Our target is an XRE family transcriptional regulator from Kocuria. The site we are looking at is mostly helical, with adjoining loops, and mixes hydrophobic side chains with polar and charged ones.

Here is the target: MTKGSNSSAAPPPNTFARAVNAELRAYAARRKWSQRRLAEESDIPQSSLSKMVWQESRPLTVHYLKVICEALQVDPVSIVSAAERTVRSADRATTQQDYRLAAKEHGQPDVSEEDYL

And here is our starting design, a 76-residue minibinder: SEDDDEEEEIDWELFSKIVDKGDPSKDEIRLILAGFVLAGNLDPKYYSAFLEKFAKDPKAFKAFFEAMKAKKKAAA

Predicted complex (target, then binder):
């Protein structure tokens, strides 16, 4: 039964995506909101919200990030910034050598269209 | 399409509005880059470097954005 499984091309959630979702869950928990309450306040179907933020089987988009943040009365820039800090701190603590090697290999952030094709 | 609740991983309409205004703030660039990272189109380890580069060079940011749009269109 594979009709709901168009996910053969979907990558697993990256560390940044997981950090964003964790921040959203933390804000909902601080307010003692259930997934149901957050779905009601954001006008997102609960199944979609759960797939994006809890199960992480569907990637969160910036559109839904903004909608969820509006319901929680939090600035989406704050969420993204906290997620970036979490990822950077984890990388420094765990893979400081890898971080410096990656900076050497990709020393400039020039993006070639061939690298993305 | 069968899945109508969310078909675009990138909100191109929202992002194009921001980019086409011509002088996106650093926070707007943060959100757009986050969108690409969340969609799997940009490796998270490049996020900070790209943010700093594009905050200082809006023309480079627009060129990057247009290249990402063109790449998605060509991959279809």
């Amino acid at each position: 039964m594979t009709k709901g499984s168009n996910s053969s091309a979907a990558p697993p959630p990256n560390t940044f995506a997981r950090a964003v979702n964790a921040e959203l869950r933390a804000y909902a928990a601080r307010r003692k909101w259930s997934q149901r309450r957050l779905a009601e306040e954001s006008d997102i179907p609960q199944s979609s919200l759960s797939k994006m933020v809890w199960q992480e089987s569907r990637p969160l988009t910036v559109h839904y990030l903004k909608v969820i943040c509006e319901a929680l009365q939090v600035d989406p820039v704050s969420i993204v910034s906290a997620a970036e800090r979490t990822v950077r701190s984890a990388d420094r603590a765990t893979t400081q050598q890898d971080y410096r090697l990656a900076a050497k290999e990709h020393g400039q952030p020039d993006v070639s269209e061939e690298d993305y094709l | 399409s069968e899945d109508d609740d969310e078909e675009e991983e990138i909100d191109w309409e929202l992002f194009s509005k921001i980019v086409d205004k011509g002088d996106p703030s650093k926070d707007e660039i943060r959100l757009i880059l986050a969108g690409f990272v969340l969609a799997g189109n940009l490796d998270p380890k490049y996020y900070s470097a790209f943010l700093e580069k594009f905050a200082k060079d809006p023309k480079a940011f627009k060129a990057f954005f247009e290249a990402m749009k063109a790449k998605k269109k060509a991959a279809a």

Every structure and binding outcome here is a prediction from a modelled interface, and nothing is measured. Each step mutates the incumbent, the best binder so far.

## Step 1: positions 5 and 30

With D to E at position 5 and R to N at position 30, binding is expected to stay level. E5 gains a salt bridge to target R58 and N30 a hydrogen bond to target S81, without evident benefit, so we keep the starting design.

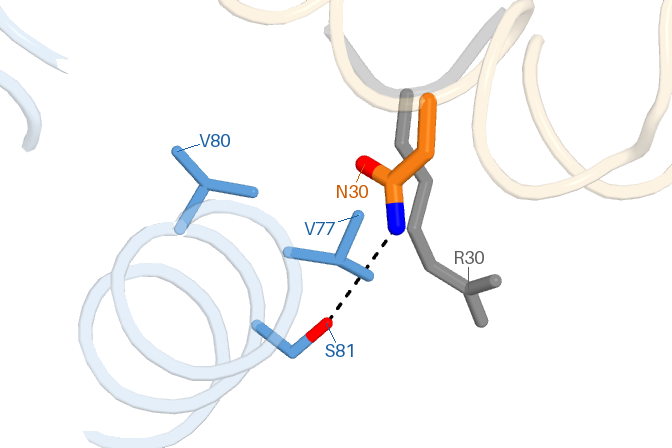
R to N at position 30, with the old side chain gray, the new one orange, and target V77, V80 and S81 blue. Throughout, dashed lines are the polar contacts of just the one model drawn; the text counts only contacts that most of the models share.

## Step 2: positions 30 and 67

As far as predicted binding goes, R to K at position 30 with A to L at position 67 is neutral. Lysine, like arginine, only grazes target V77, V80 and S81, and position 67 makes no lasting contact.

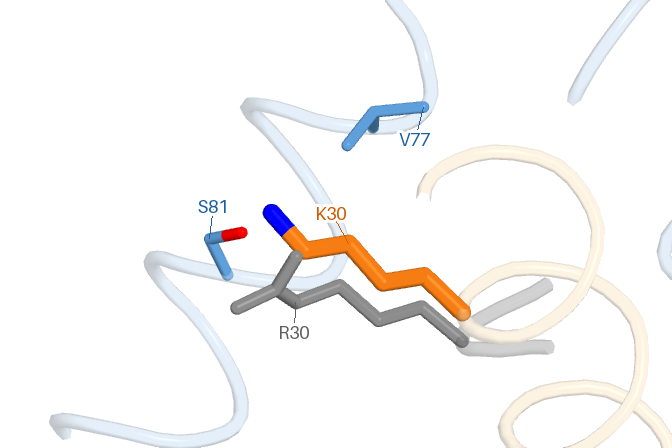
R to K at position 30, beside target V77 and S81.

## Step 3: position 11

D to I at position 11 likely favors complex formation. The aspartate, in our first helix, hardly reaches target H63, whereas isoleucine rests against T61, V62 and H63. A branched hydrocarbon plausibly suits that valine better than a charge does. Binder E7 also gains a hydrogen bond to target T61. We carry I11 forward.

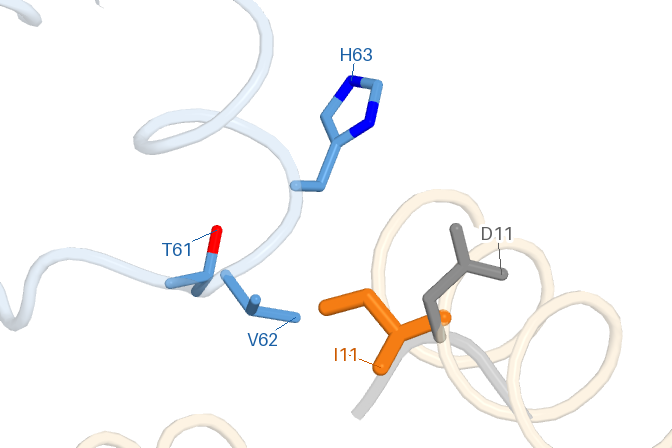
D to I at position 11, with the old binder overlaid on the new pose, beside target T61, V62 and H63.

## Step 4: position 48

Once we make S to F at position 48, binding is expected to match the incumbent's. This third-helix serine hydrogen-bonds to target E84 and R88; the ring instead lies against both and V87. The trade appears even, and serine stays.

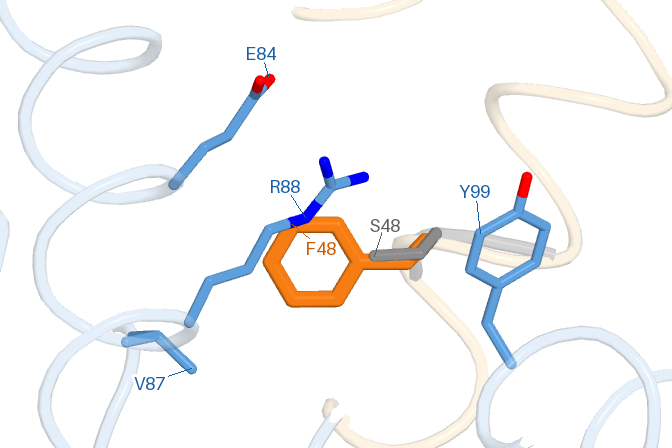
S to F at position 48, overlaid beside target E84, V87, R88 and Y99.

## Step 5: positions 21, 42 and 46

For predicted binding, K to S at position 21, L to I at position 42 and Y to T at position 46 are together neutral. Position 21 stays off the interface. The others let go of target H106 and A102, suggesting those contacts matter little.

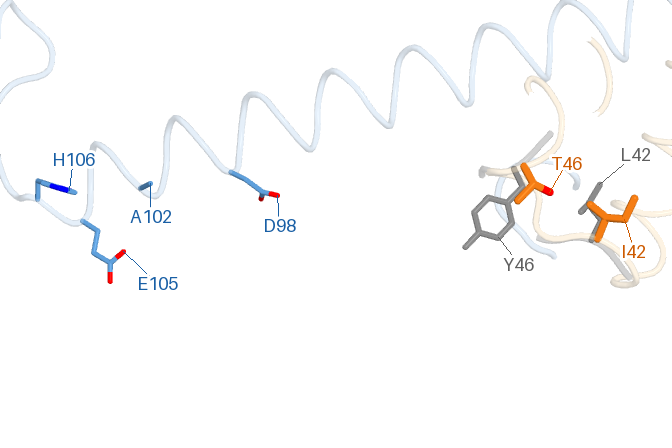
Y to T at position 46 and L to I at position 42, with target A102 and H106.

## Step 6: positions 7 and 35

E to A at position 7 with G to H at position 35 likely leaves complex formation unaffected. Alanine keeps contact with target H63 but loses the hydrogen bond to T61. Perhaps in compensation, H35 settles against target V62 and binder D4 hydrogen-bonds to target Y64.

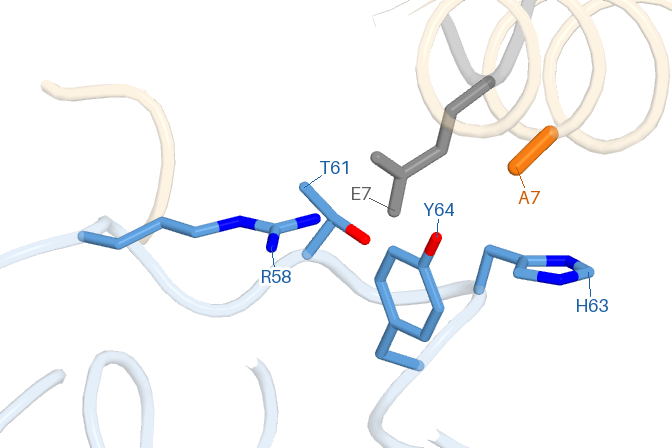
E to A at position 7, beside target R58, T61, H63 and Y64.

## Step 7: positions 7, 43 and 48

With E to A at position 7, D to T at position 43 and S to F at position 48, binding is expected to increase. A7 touches target H63, T43 has no stable partner, and F48 covers target E84, V87 and R88. Binder E8 takes over hydrogen bonding to target T61, and binder D4 bonds to target Y64. We keep all three mutations, though none can claim the credit alone.

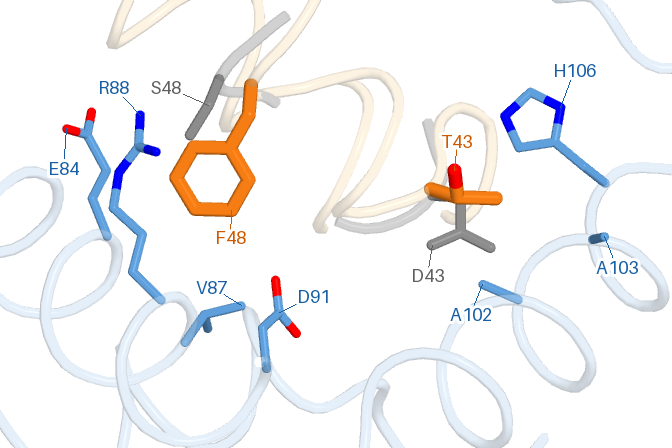
S to F at position 48 and D to T at position 43, overlaid with target E84, V87, R88 and H106.

## Step 8: positions 7, 30 and 37

For predicted binding, A to G at position 7, R to A at position 30 and V to I at position 37 are together highly detrimental. In this incumbent, R30 forms a salt bridge with target E84, which alanine cannot replace. Glycine withdraws from target H63 and may loosen our helix, while I37 retains valine's contacts. We cannot separate their effects.

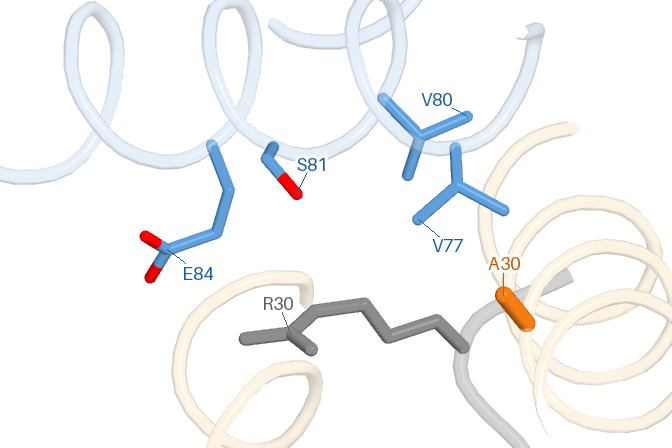
R to A at position 30, beside target V77, V80, S81 and E84.

## Step 9: positions 31, 35 and 41

L to M at position 31, G to H at position 35 and N to E at position 41 likely leave complex formation unaffected. Methionine keeps target P76 and V77 and adds V80, histidine meets target V62, and position 41 stays free. Binder E8 loses hydrogen bonds, possibly offsetting the added packing.

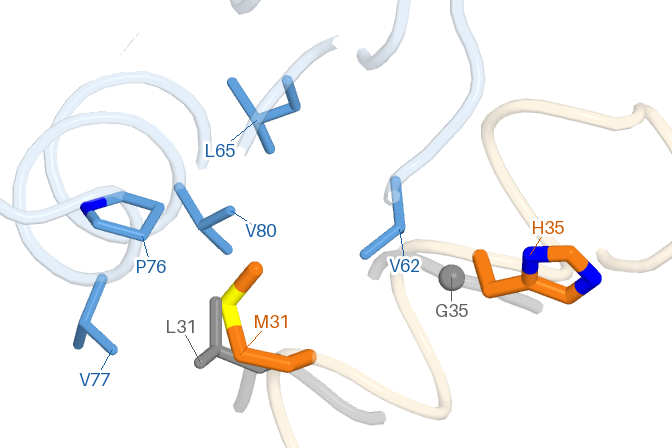
L to M at position 31 and G to H at position 35, with target V62, P76, V77 and V80.

## Step 10: positions 30, 53 and 64

Given R to F at position 30, K to F at position 53 and F to V at position 64, binding is expected to fall sharply. F30 spreads over target V77, V80, S81 and E84, but the salt bridge goes, and binder L31 leaves target P76 and V77. Positions 53 and 64 lose touch with the target's tail. The new packing apparently cannot cover these losses.

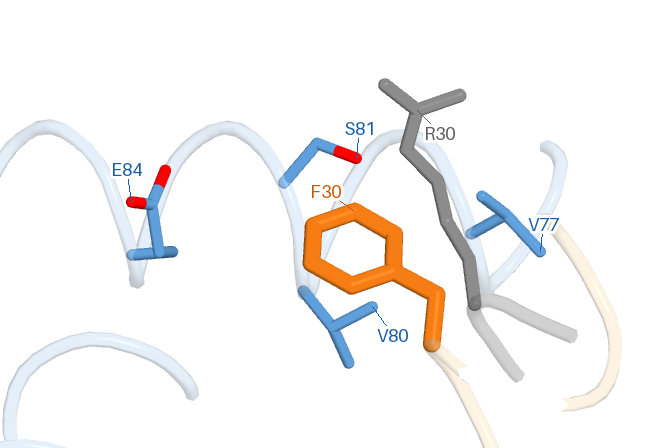
R to F at position 30, beside target V77, V80, S81 and E84.

## Step 11: positions 7, 43 and 48

As for modelled binding, A to S at position 7, T to F at position 43 and F to Y at position 48 are together strongly detrimental. S7 hydrogen-bonds to target T61 and Y48 to the backbone of target E84, while F43 finds no partner. Meanwhile, packing on target V87 disappears, as do hydrogen bonds from binder D4 and E8. These exchanges don't clearly explain so large a drop.

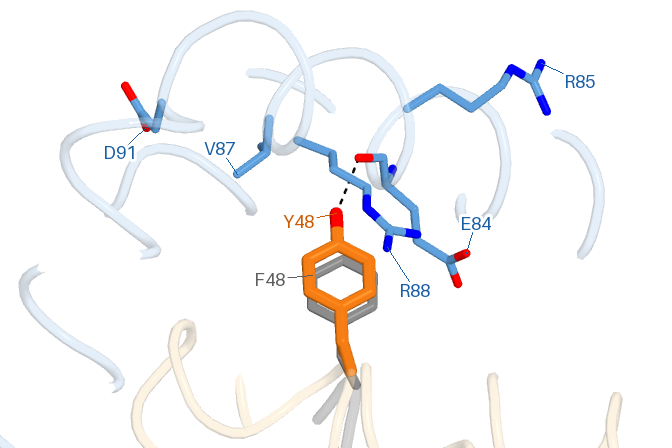
F to Y at position 48, beside target E84, V87 and R88.

## Step 12: positions 35 and 42

G to H at position 35 with L to I at position 42 likely favors complex formation. Histidine leans on target V62, which glycine scarcely reaches; I42 brushes target N14; and binder L38 gains target V20. Both mutations appear in earlier neutral combinations, so the benefit seems to depend on context. Both join the incumbent.

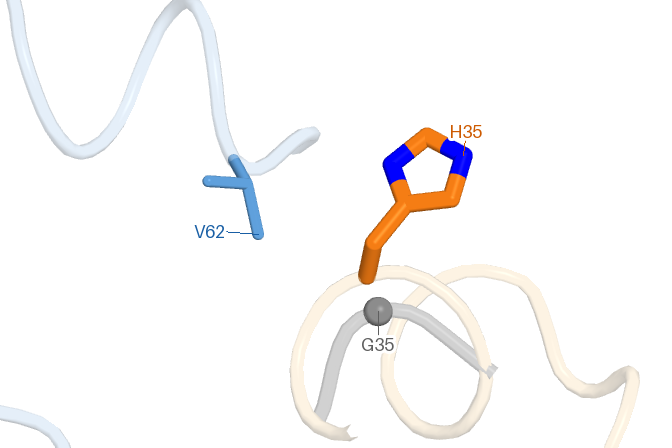
G to H at position 35, beside target V62.

## Step 13: positions 31, 38 and 51

With L to R at position 31, L to A at position 38 and L to M at position 51, binding is expected to decrease greatly. The binder adopts a different pose. R31 abandons target P76 and V77 for E84, near the like charge of target R88. A38 loses target A17 and V20, and M51 makes no stable contact. We have probably removed hydrophobic anchors from our second helix.

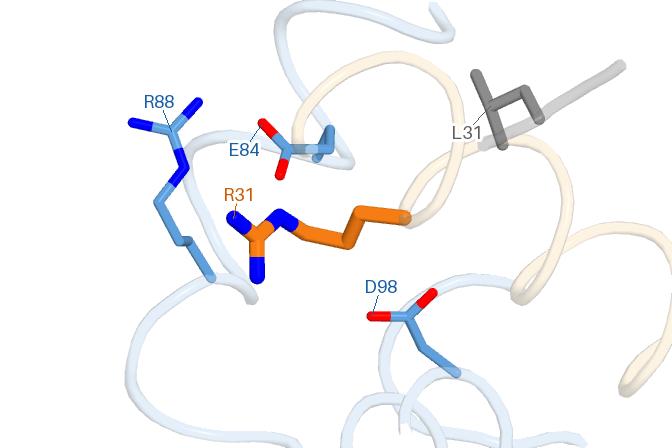
L to R at position 31, overlaid beside target E84, R88 and D98.

## Step 14: positions 10, 38 and 44

For predicted binding, I to V at position 10, L to H at position 38 and P to E at position 44 are together severely detrimental. The model cannot place this binder reliably, so its contacts are unknown. In the incumbent, I10 only skims target H63, but L38 covers target A17 and V20, and P44 meets target N14 and F16. Polar replacements may suit that largely hydrophobic patch poorly.

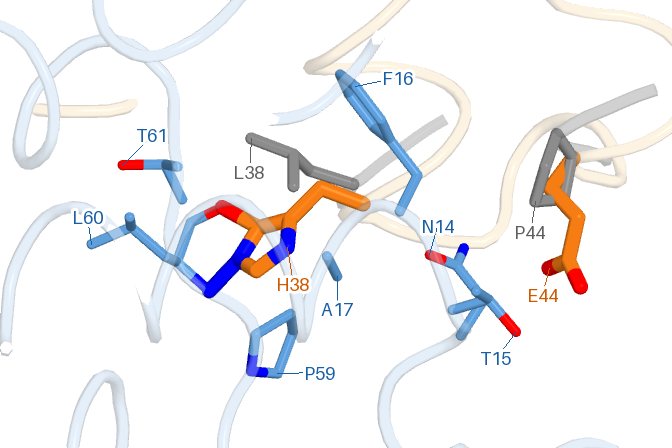
L to H at position 38 and P to E at position 44, with target N14, F16 and A17.

## Step 15: positions 34 and 37

A to W at position 34 with V to Y at position 37 likely disfavors complex formation strongly. Again, no trustworthy arrangement emerges. A34 sits against target V80 and V37 against target F16, so large rings may simply not fit.

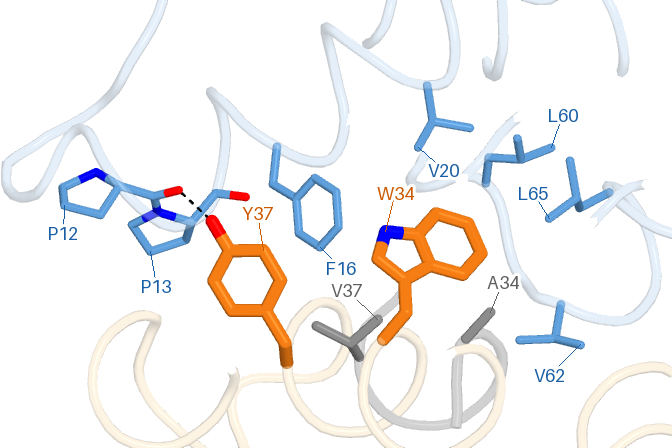
A to W at position 34 and V to Y at position 37, with target F16, V20 and V62.

## Step 16: position 46

Once we make Y to R at position 46, binding is expected to stay level. Tyrosine has no lasting partner, while arginine forms a salt bridge with target D115. Such a pair near the chain's end may be too exposed to help, and tyrosine stays.

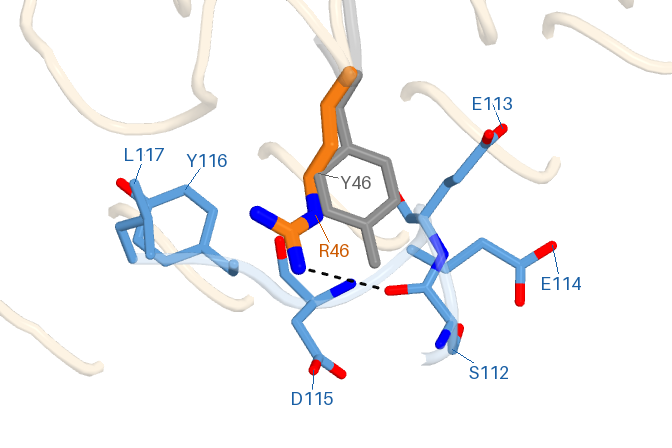
Y to R at position 46, with target S112 through L117.

## Step 17: position 48

As far as predicted binding goes, F to Q at position 48 is detrimental. Glutamine loses target V87 and only grazes E84 and R88, and binder R30 loses its salt bridge. This lone mutation suggests that the ring now helps seat the binder.

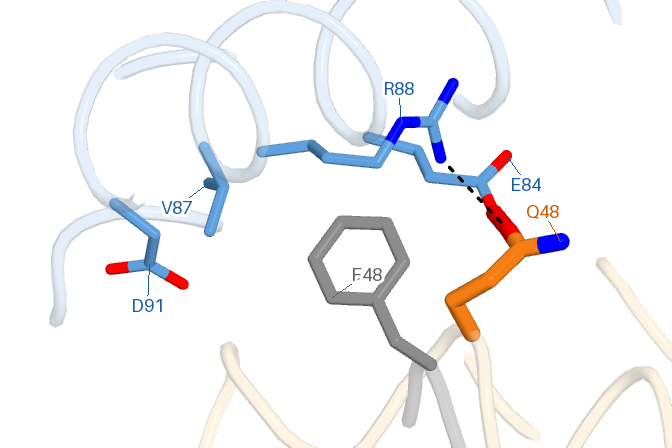
F to Q at position 48, beside target E84, V87, R88 and D91.

## Step 18: positions 7, 46 and 48

A to L at position 7, Y to E at position 46 and F to Q at position 48 likely disfavor complex formation. L7 reaches target Y64 as well as H63, E46 stays free, and Q48 hydrogen-bonds to the backbone of target E84. Losing the ring is again a plausible cause.

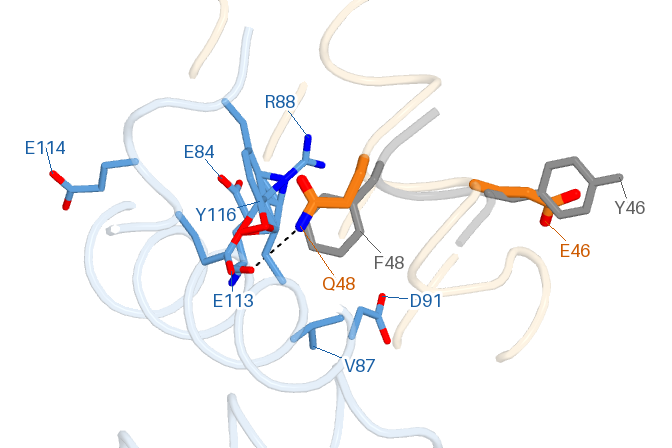
F to Q at position 48 and Y to E at position 46, with target E84, V87, R88 and Y116.

## What the target wants

Our best design carries A7, I11, H35, I42, T43 and F48, and is predicted to bind far better than the start, with a confidently modelled interface.

Here is its sequence: SEDDDEAEEIIWELFSKIVDKGDPSKDEIRLILAHFVLAGNITPKYYFAFLEKFAKDPKAFKAFFEAMKAKKKAAA

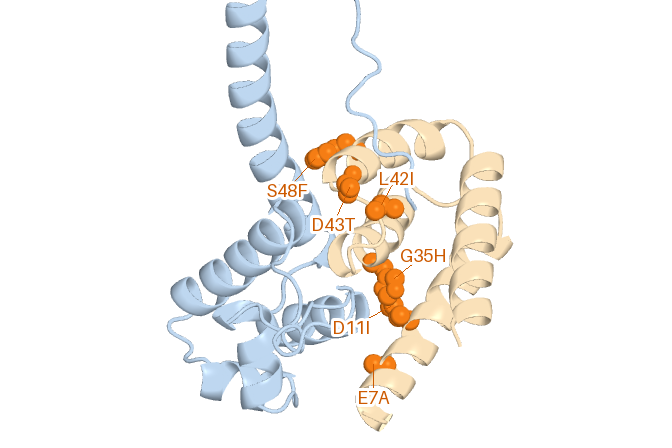
The final complex, with the target pale blue, the binder pale orange, and side chains that differ from the start as orange spheres.

The predictions favor a hydrophobic center: binder L31 on target P76 and V77, a small A34 on target V80, V37 and P44 on target F16, and L38 on target A17 and V20. On one flank, they favor a branched hydrophobic residue at position 11 against target V62 and H63, with H35 alongside in the right combination. On the other, they favor phenylalanine at position 48 across target E84, V87 and R88, with binder R30 and Y47 making polar contacts to that glutamate.

They disfavor combinations that put bulky rings at positions 34 and 37, swap the central leucines for polar or small residues, or remove R30 once its salt bridge has formed. They also disfavor glutamine in place of F48, and offer little reward for extra salt bridges at the rim.